The target is CowN, an N(2)-fixation sustaining protein from Cereibacter sphaeroides.

Target sequence: MNDQTPDRYVTFLGLDCDAKADRLMDMLAVRIQEDDSRWVGYFRQKLAEKERMATDNLHFVGSQINSLYSYFEELEDADALDLLWHLEHNCC

Starting antibody Fv, numbered sequentially along each chain: VH: QVQLQESGPGLVKPSQTLSLTCSFSGFSLDSITIRVGWIRQPSGKGLEWLAYIRYADYKFYNPSLKSRLTISKDTSKNQVSLKITSVTAADTAVYFCARVKRGSLGYWGQGTLVTVSS VL: DIQMTQSTSSLSASVGDRVTITCRASQRIDILLAWYQQKPGKAVKLLIYYADELESGVPSRFSGSGSGTDYTLTISSLQQEDFATYFCQQSIENPWTFGQGTKLEIK

In silico complex, binder last:
């Protein structure tokens, strides 16, 4: 972990939120292409709504936070779950 | 076999801190898919979600009570604790701990009654 | 907060009846809806998760349905042991919230 000054850490954390949301959405896209569970239909519908409303990735992650947790928990995807935690507590 | 058991003080005086412990077996908080949470039920009333904790010490608190709640874990003892500060009669309830998976409470303890009274 | 409303607080029925208990959410919740059974002196029991998935060990006479804001729990042929209080719960939004319960009593 970076142990630099607190101000630099706080600034970078705030600047990274959109990039972290973009990464989570990429991870979601990969998973739903490989999956045939009910979550595929759910997220395809939510992604279509997102496109229609022109909602950005960070807003989507915030509005879907518990659905994303449930999905990635079923997949046992530790990297996605850790990323969701940081998004929830630092960005959303 | 998954089991959870609450323990608590039974009686607490107003303005004091209520401390509860959930002891569990048959699973571990080391699992990234598992959470342990607390729910309460005042007499003759509905259920109220309080908090959960999961792997890597990630926590969530009910916003209406957040300033008074502290959840913590001791993974080596398979225990999760909850503290509620500055209690009043409104905190009198049966307190349950439960294992959370899939956003659902699959296994519950039997509950422990806590009464706040002078 | 999302309010969960069970419009019927008490329902009388006989063994063998088909029983439907309803739950309405104040906002859309879709998948993350659960149903529980509570009896005096017994641990609360999860019946249905993800709106319509039957929990392991729960009898097949129980089923869940619904989407959006309106959900139902159905018991296809009521048994003696089914007299209890039933709660719905959403977990799409924090804090997680419960319906006030529907007590199913012997007619």
């Amino acid at each position: 972990m970076n142990d630099q000054t607190p101000d630099r850490y706080v600034t970078f954390l705030g600047l990274d939120c959109d990039a972290k949301a973009d990464r989570l959405m990429d991870m979601l896209a990969v998973r739903i292409q490989e999956d045939d569970s009910r979550w595929v239909g759910y997220f395809r519908q939510k992604l279509a709504e997102k496109e229609r409303m022109a909602t950005d990735n960070l807003h989507f992650v915030g509005s879907q936070i518990n659905s994303l947790y449930s999905y990635f928990e079923e997949l046992e995807d530790a990297d996605a779950l850790d990323l969701l935690w940081h998004l929830e507590h630092n960005c959303c | 076999q998954v089991q959870l058991q609450e323990s608590g003080p039974g009686l607490v005086k107003p303005s004091q801190t209520l401390s509860l412990t959930c002891s569990f077996s048959g699973f571990s908080l080391d699992s990234i898919t598992i959470r342990v949470g607390w729910i309460r039920q005042p007499s003759g009333k509905g259920l109220e979600w309080l908090a959960y904790i999961r792997y890597a010490d990630y926590k969530f608190y009910n916003p209406s009570l957040k300033s008074r709640l502290t959840i913590s874990k001791d993974t080596s003892k398979n225990q999760v604790s909850l503290k509620i500060t500055s209690v009043t009669a409104a905190d009198t309830a049966v307190y349950f701990c439960a294992r959370v998976k899939r956003g659902s409470l699959g296994y519950w303890g039997q509950g422990t009654l806590v009464t706040v009274s002078s | 907060d999302i309010q969960m409303t069970q419009s019927t607080s008490s329902l009388s029925a006989s063994v063998g009846d088909r029983v439907t208990i309803t739950c309405r959410a104040s906002q859309r919740i879709d998948i993350l809806l659960a149903w529980y059974q509570q009896k005096p002196g017994k641990a609360v029991k999860l019946l249905i998760y993800y709106a319509d998935e039957l929990e392991s060990g729960v009898p097949s006479r129980f089923s869940g349905s619904g989407s959006g804001t309106d959900y139902t729990l159905t018991i296809s042929s009521l048994q003696q042991e089914d007299f209890a209080t039933y709660f719905c719960q959403q977990s799409i939004e924090n804090p997680w919230t419960f319906g006030q319960g529907t007590k199913l009593e012997i007619k």

All structures and binding outcomes here are computed predictions, not measurements.

## Mutant 1

In the starting design, VH Thr33 rests against target Glu73 and Glu76, VL Ile31 against target Trp39 and Tyr42, and VL Trp96 grazes target Asn66. What does VH T33S + VL I31F + VL W96F do?

Prediction: Computed binding goes up, and all three substitutions are kept. VH Ser33 hydrogen-bonds to target Glu76, VL Phe31 lies against target Arg38 and Trp39, and VL Phe96 remains peripheral. The new bond or the aromatic packing may help, but their effects cannot be separated.

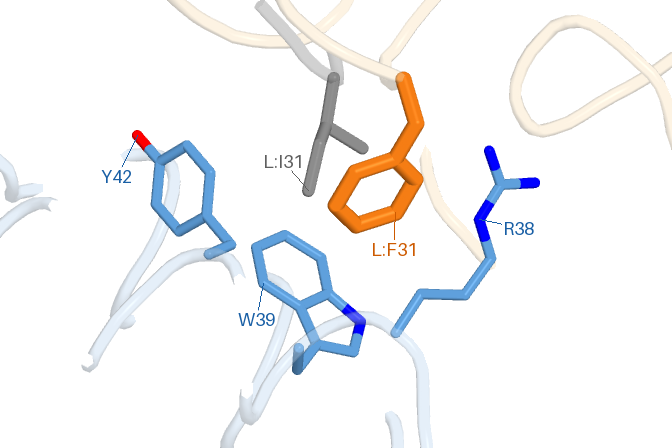
VL I31F with target Arg38, Trp39 and Tyr42, showing the old side chain in gray, the new in orange and the target in blue. These views use one predicted model apiece and draw its polar contacts as dashes; the text goes by what most predictions agree on, which may be fewer bonds.

## Mutant 2

VL Phe31 touches target Arg38 and Trp39, VL Asp52 forms a salt bridge with that arginine, and VL Asn94 brushes target Asn66. How does VL F31Q + D52E + N94Q fare?

Prediction: It scores below the best design so far. VL Gln31 and Gln94 hydrogen-bond to target Arg38 and Asn66 respectively, but VL Glu52 makes no lasting contact. The new bonds apparently do not repay the lost ring packing and salt bridge.

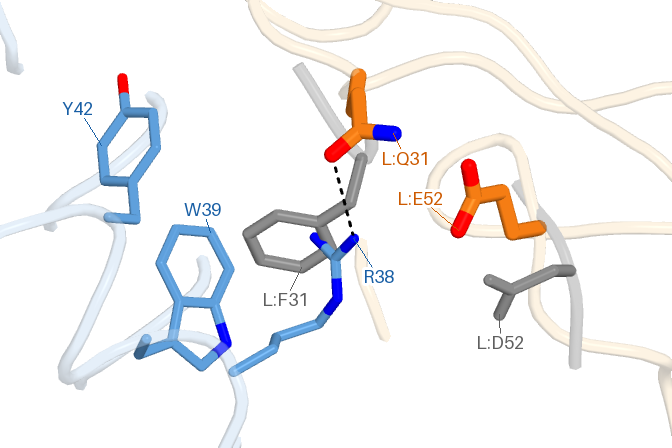
VL F31Q + D52E with target Arg38, Trp39 and Tyr42.

## Mutant 3

VL Phe31 covers target Arg38 and Trp39, VL Tyr50 hydrogen-bonds to target Arg38 and Glu74, and the VL Ile92 backbone bonds to target Asn66. What follows from VL F31W + Y50K + I92S?

Prediction: The calculation disfavors it. VL Trp31 also reaches target Tyr42 and VL Lys50 pairs with target Glu74, but VL Ser92 loses the backbone bond. That loss, or removal of the tyrosine ring, may outweigh the gains.

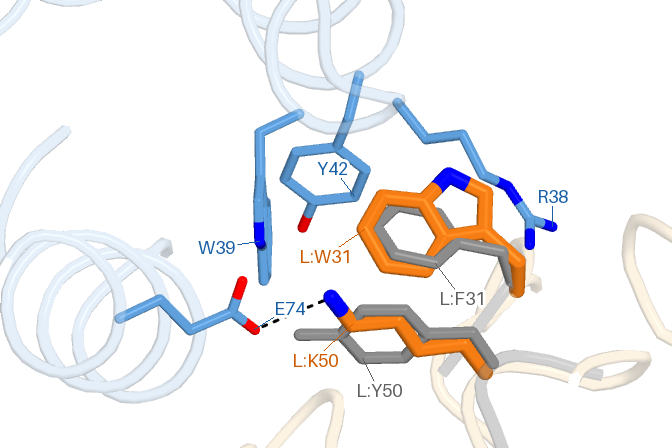
VL F31W + Y50K with target Arg38, Trp39, Tyr42 and Glu74.

## Mutant 4

In CDR-H3, VH Val100 has no stable target contact, while VH Arg102 leans on target Glu74. What is the effect of VH V100T + R102K?

Prediction: The pair comes out ahead and is carried forward. VH Lys102 both touches target Glu74 and forms a salt bridge with it, so the shorter side chain may place its charge better. VH Thr100 stays off the target, though it could contribute indirectly.

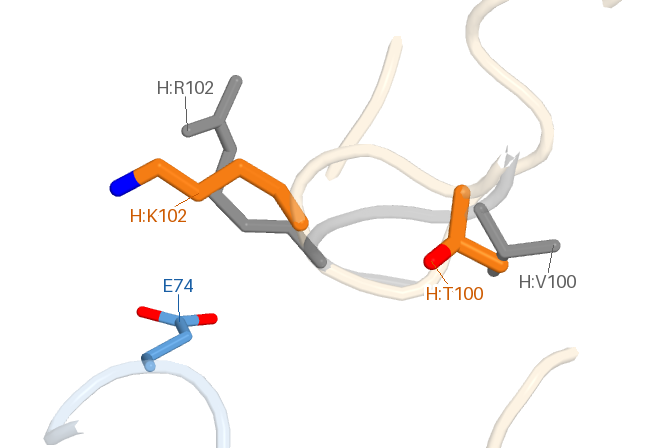
VH V100T + R102K with target Glu74.

## Mutant 5

VH Tyr58 hydrogen-bonds to target Asp82 and touches target Trp85, while VL Tyr50 bonds to target Glu74 and touches target Trp39. How does VH Y58M + VL Y50F compare?

Prediction: Computed binding goes down. Both new side chains still touch the target, but neither can hydrogen-bond to its acidic neighbor. This suggests that at least one of the tyrosine hydroxyls is useful.

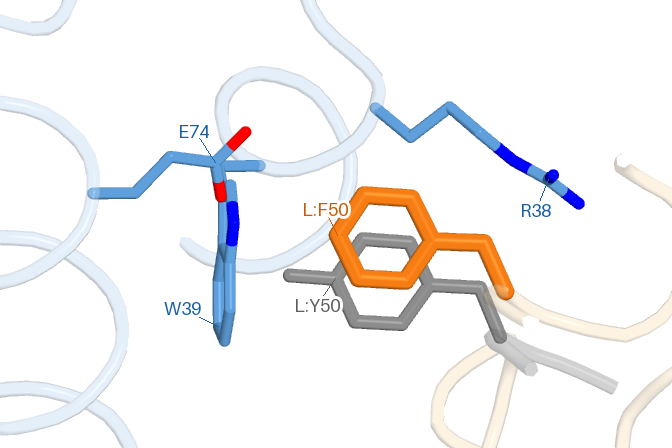
VL Y50F with target Arg38, Trp39 and Glu74.

## Mutant 6

VH Ser33 meets target Glu76, VH Val36 has no target partner, and VH Tyr55 hydrogen-bonds to target Asp82. What happens with VH S33T + V36I + Y55H?

Prediction: The combination is predicted to be deleterious. VH Thr33 shifts to target Glu73 and VH His55 to target Trp85, while VH Arg54 trades its salt bridge with target Glu73 for one with Glu88. This rearrangement may suit the acidic surface less well.

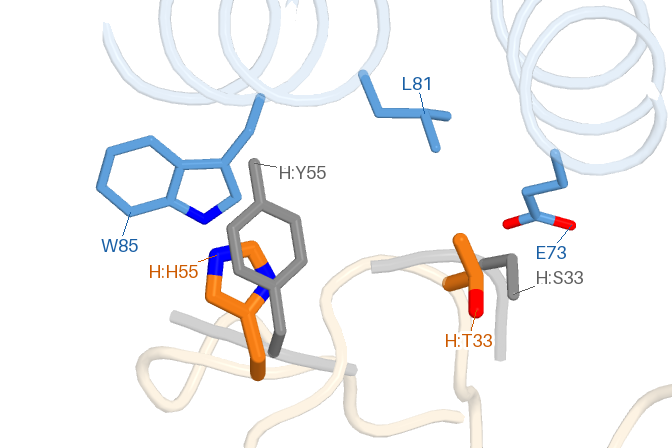
VH S33T + Y55H with target Glu73, Leu81 and Trp85, the old binder overlaid on the new pose.

## Mutant 7

VH Tyr58 contacts target Asp82 and Trp85, whereas VH Ile34 and Gly103 make no consistent contact. Where does VH I34V + Y58G + G103A land?

Prediction: It scores slightly above the best design so far and replaces it. VH Gly58 gives up the tyrosine's contacts, VH Val34 makes none, and VH Ala103 just reaches target Ser70. The contacts do not explain the small gain, but this tyrosine appears dispensable.

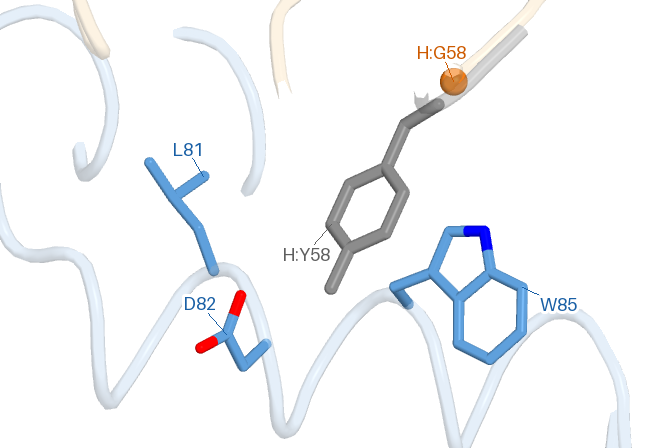
VH Y58G with target Leu81, Asp82 and Trp85.

## Mutant 8

VH Ile32 sits against target Glu76 and Ala78, VH Arg54 pairs with target Glu73, and VL Tyr50 hydrogen-bonds to target Trp39 and Glu74. What comes of VH I32F + VH R54I + VL Y50H?

Prediction: This mutant falls behind. VH Phe32 adds contact with target Leu81, but VH Ile54 cannot form a salt bridge and VL His50 loses the bond to target Trp39. VH Lys102 and VL Glu53 also lose their bridges, making poorer charge pairing a likely cause.

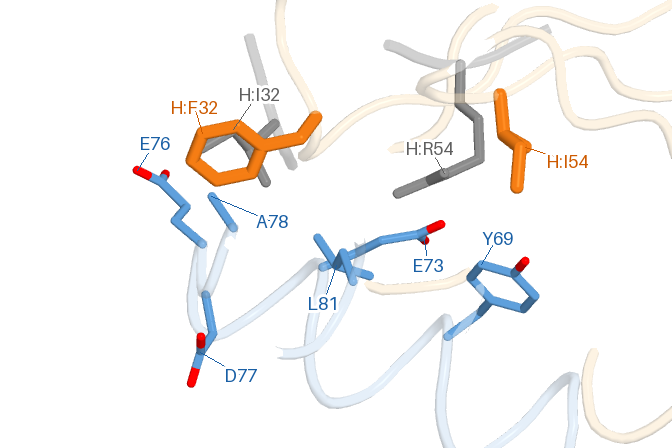
VH I32F + R54I with target Tyr69, Glu73, Glu76, Asp77, Ala78 and Leu81.

## Mutant 9

VH Arg35, VL Arg28 and VL Glu53 form salt bridges with target Glu73, Glu49 and Arg38 respectively. What does VH R35L + VL R28H + VL E53K do?

Prediction: Computed binding drops sharply. VH Leu35 and VL His28 disengage, and VL Lys53 only skims target Arg38, now a like charge. The lost charge pairs probably account for the drop, although their individual shares are unknown.

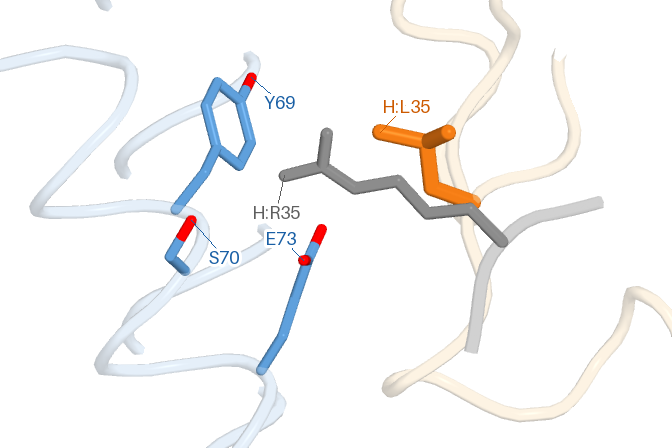
VH R35L with target Tyr69, Ser70 and Glu73.

## Mutant 10

VH Ser33 touches target Glu76, and VH Tyr55 lies on target Leu81 while hydrogen-bonding to target Asp82 and the Ala78 backbone. How does VH S33I + Y55H fare?

Prediction: The change is about neutral and is not kept. VH Ile33 spreads over target Glu73, Glu76, Ala78 and Leu81, while VH His55 retains the bond to target Asp82 but not the backbone bond. Gains and losses may cancel.

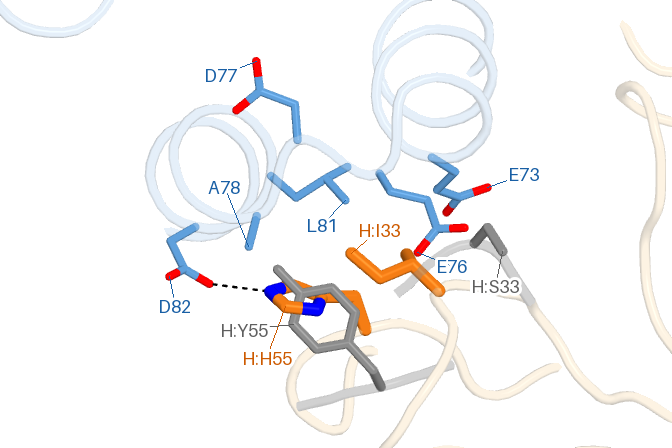
VH S33I + Y55H with target Glu73, Glu76, Asp77, Ala78, Leu81 and Asp82.

## Mutant 11

VH Tyr55 engages target Ala78, Leu81 and Asp82, VH Phe60 meets target Tyr69, and VL Ile92 meets target Tyr42. What about VH Y55H + VH F60I + VL I92V?

Prediction: It scores level with the best design so far, which stays. VH His55 loses hold of the target, and VH Ile60 and VL Val92 make only glancing contact. The original contacts may be minor, or new hydrogen bonds from VH Arg35 and Arg54 may compensate.

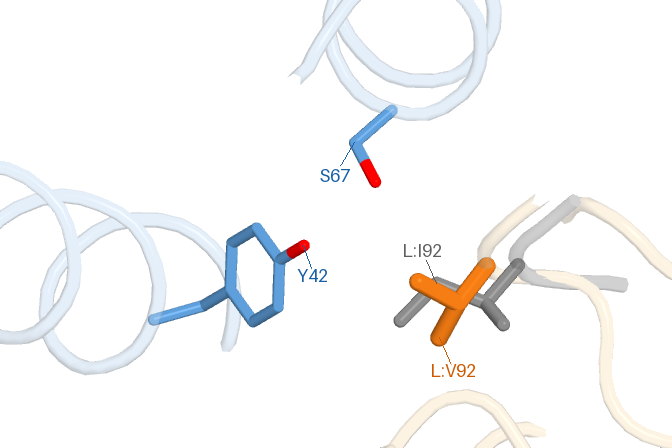
VL I92V with target Tyr42 and Ser67.

## Mutant 12

VH Arg35 lies against target Glu73 and pairs with its charge, VH Tyr55 bonds to target Ala78 and Asp82, and VL Phe31 covers target Arg38, Trp39 and Tyr42. What results from VH R35K + VH Y55W + VL F31M?

Prediction: It is strongly disfavored by the calculation. VH Lys35 keeps the salt bridge without the packing, VH Trp55 moves to target Trp85, and VL Met31 keeps the same neighbors. Altered side-chain shapes may be responsible, but the contacts do not fully explain so large a fall.

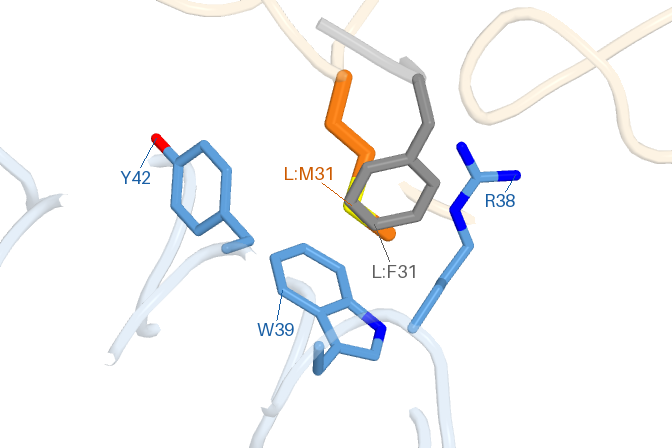
VL F31M with target Arg38, Trp39 and Tyr42.

## Mutant 13

VH Tyr55 bonds to target Ala78 and Asp82, VH Lys102 pairs with target Glu74, and VL Phe31 rests on target Arg38, Trp39 and Tyr42. How does VH Y55H + VH K102R + VL F31I compare?

Prediction: It comes out behind. VH His55 disengages, while VH Arg102 and VL Ile31 keep the same partners. Since VH Y55H appeared in two neutral mutants, one or both reversions to starting residues are the likelier cause.

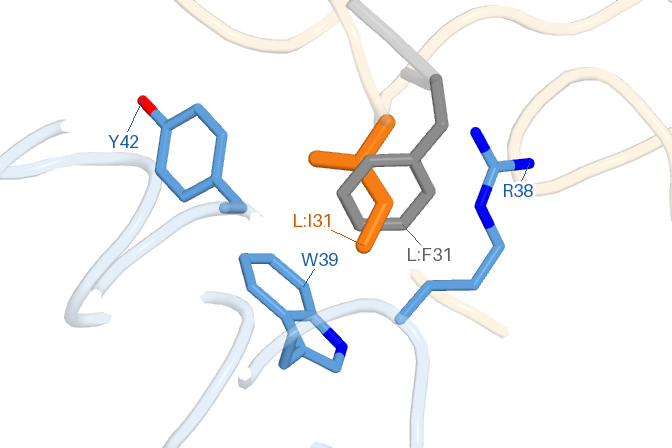
VL F31I with target Arg38, Trp39 and Tyr42.

## Mutant 14

VH Ile32 touches target Glu76 and Ala78, and VH Arg54 lies on target Tyr69 while pairing with target Glu73. What is the effect of VH I32R + R54K?

Prediction: Computed binding declines. VH Arg32 and Lys54 form new salt bridges with target Asp82 and Glu88 respectively. However, VH Lys54 leaves target Glu73 and VH Tyr55 loses its bond to target Asp82, suggesting that charge pairs are not interchangeable here.

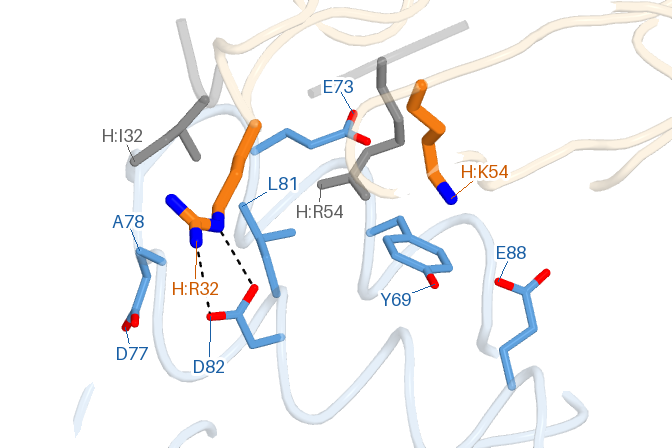
VH I32R + R54K with target Tyr69, Glu73, Asp77, Ala78, Leu81, Asp82 and Glu88.

## Mutant 15

VH Tyr55 contacts target Ala78, Leu81 and Asp82, VH Phe60 touches target Tyr69, and VL Ala51 has no regular partner. What happens with VH Y55H + VH F60V + VL A51V?

Prediction: Computed binding is essentially unchanged, and the substitutions are not adopted. VH His55 and Val60 make no lasting contact, and VL Val51 grazes target Arg38. As in mutant 11, the two original VH rings seem replaceable.

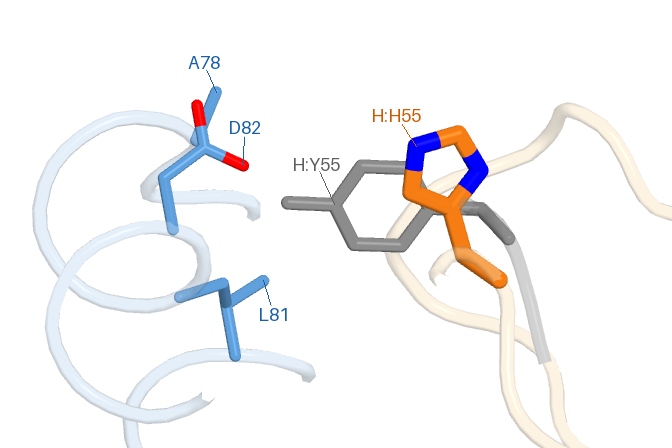
VH Y55H with target Ala78, Leu81 and Asp82.

## What the predictions favor

The best design overall is mutant 7, predicted to be far better than the start, with a confidently modelled interface. It carries VH T33S + I34V + Y58G + V100T + R102K + G103A and VL I31F + W96F.

Final sequence: VH: QVQLQESGPGLVKPSQTLSLTCSFSGFSLDSISVRVGWIRQPSGKGLEWLAYIRYADGKFYNPSLKSRLTISKDTSKNQVSLKITSVTAADTAVYFCARTKKASLGYWGQGTLVTVSS VL: DIQMTQSTSSLSASVGDRVTITCRASQRIDFLLAWYQQKPGKAVKLLIYYADELESGVPSRFSGSGSGTDYTLTISSLQQEDFATYFCQQSIENPFTFGQGTKLEIK

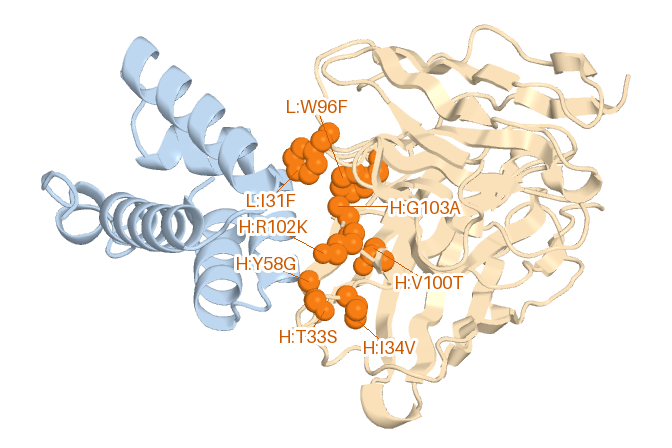
The final complex, with the target pale blue, the binder pale orange and side chains that differ from the start as orange spheres.

Because substitutions always came in groups, preferences at single positions are inferences. The predictions chiefly favor well-placed complementary charges: VH Arg35 and Arg54 at target Glu73, VH Lys102 at target Glu74, VL Arg28 at target Glu49, and VL Asp52 and Glu53 at target Arg38.

They also favor a phenyl ring at VL 31 against target Arg38, Trp39 and Tyr42, and a tyrosine at VL 50 hydrogen-bonding to target Trp39 and Glu74. VH 58 and 60 accept smaller residues, and VH 55 can accept histidine.

The changes to avoid, by these calculations, are removing or reversing the paired charges, drawing VH 54 away from target Glu73, and replacing VL Phe31 or Tyr50, even with similar side chains.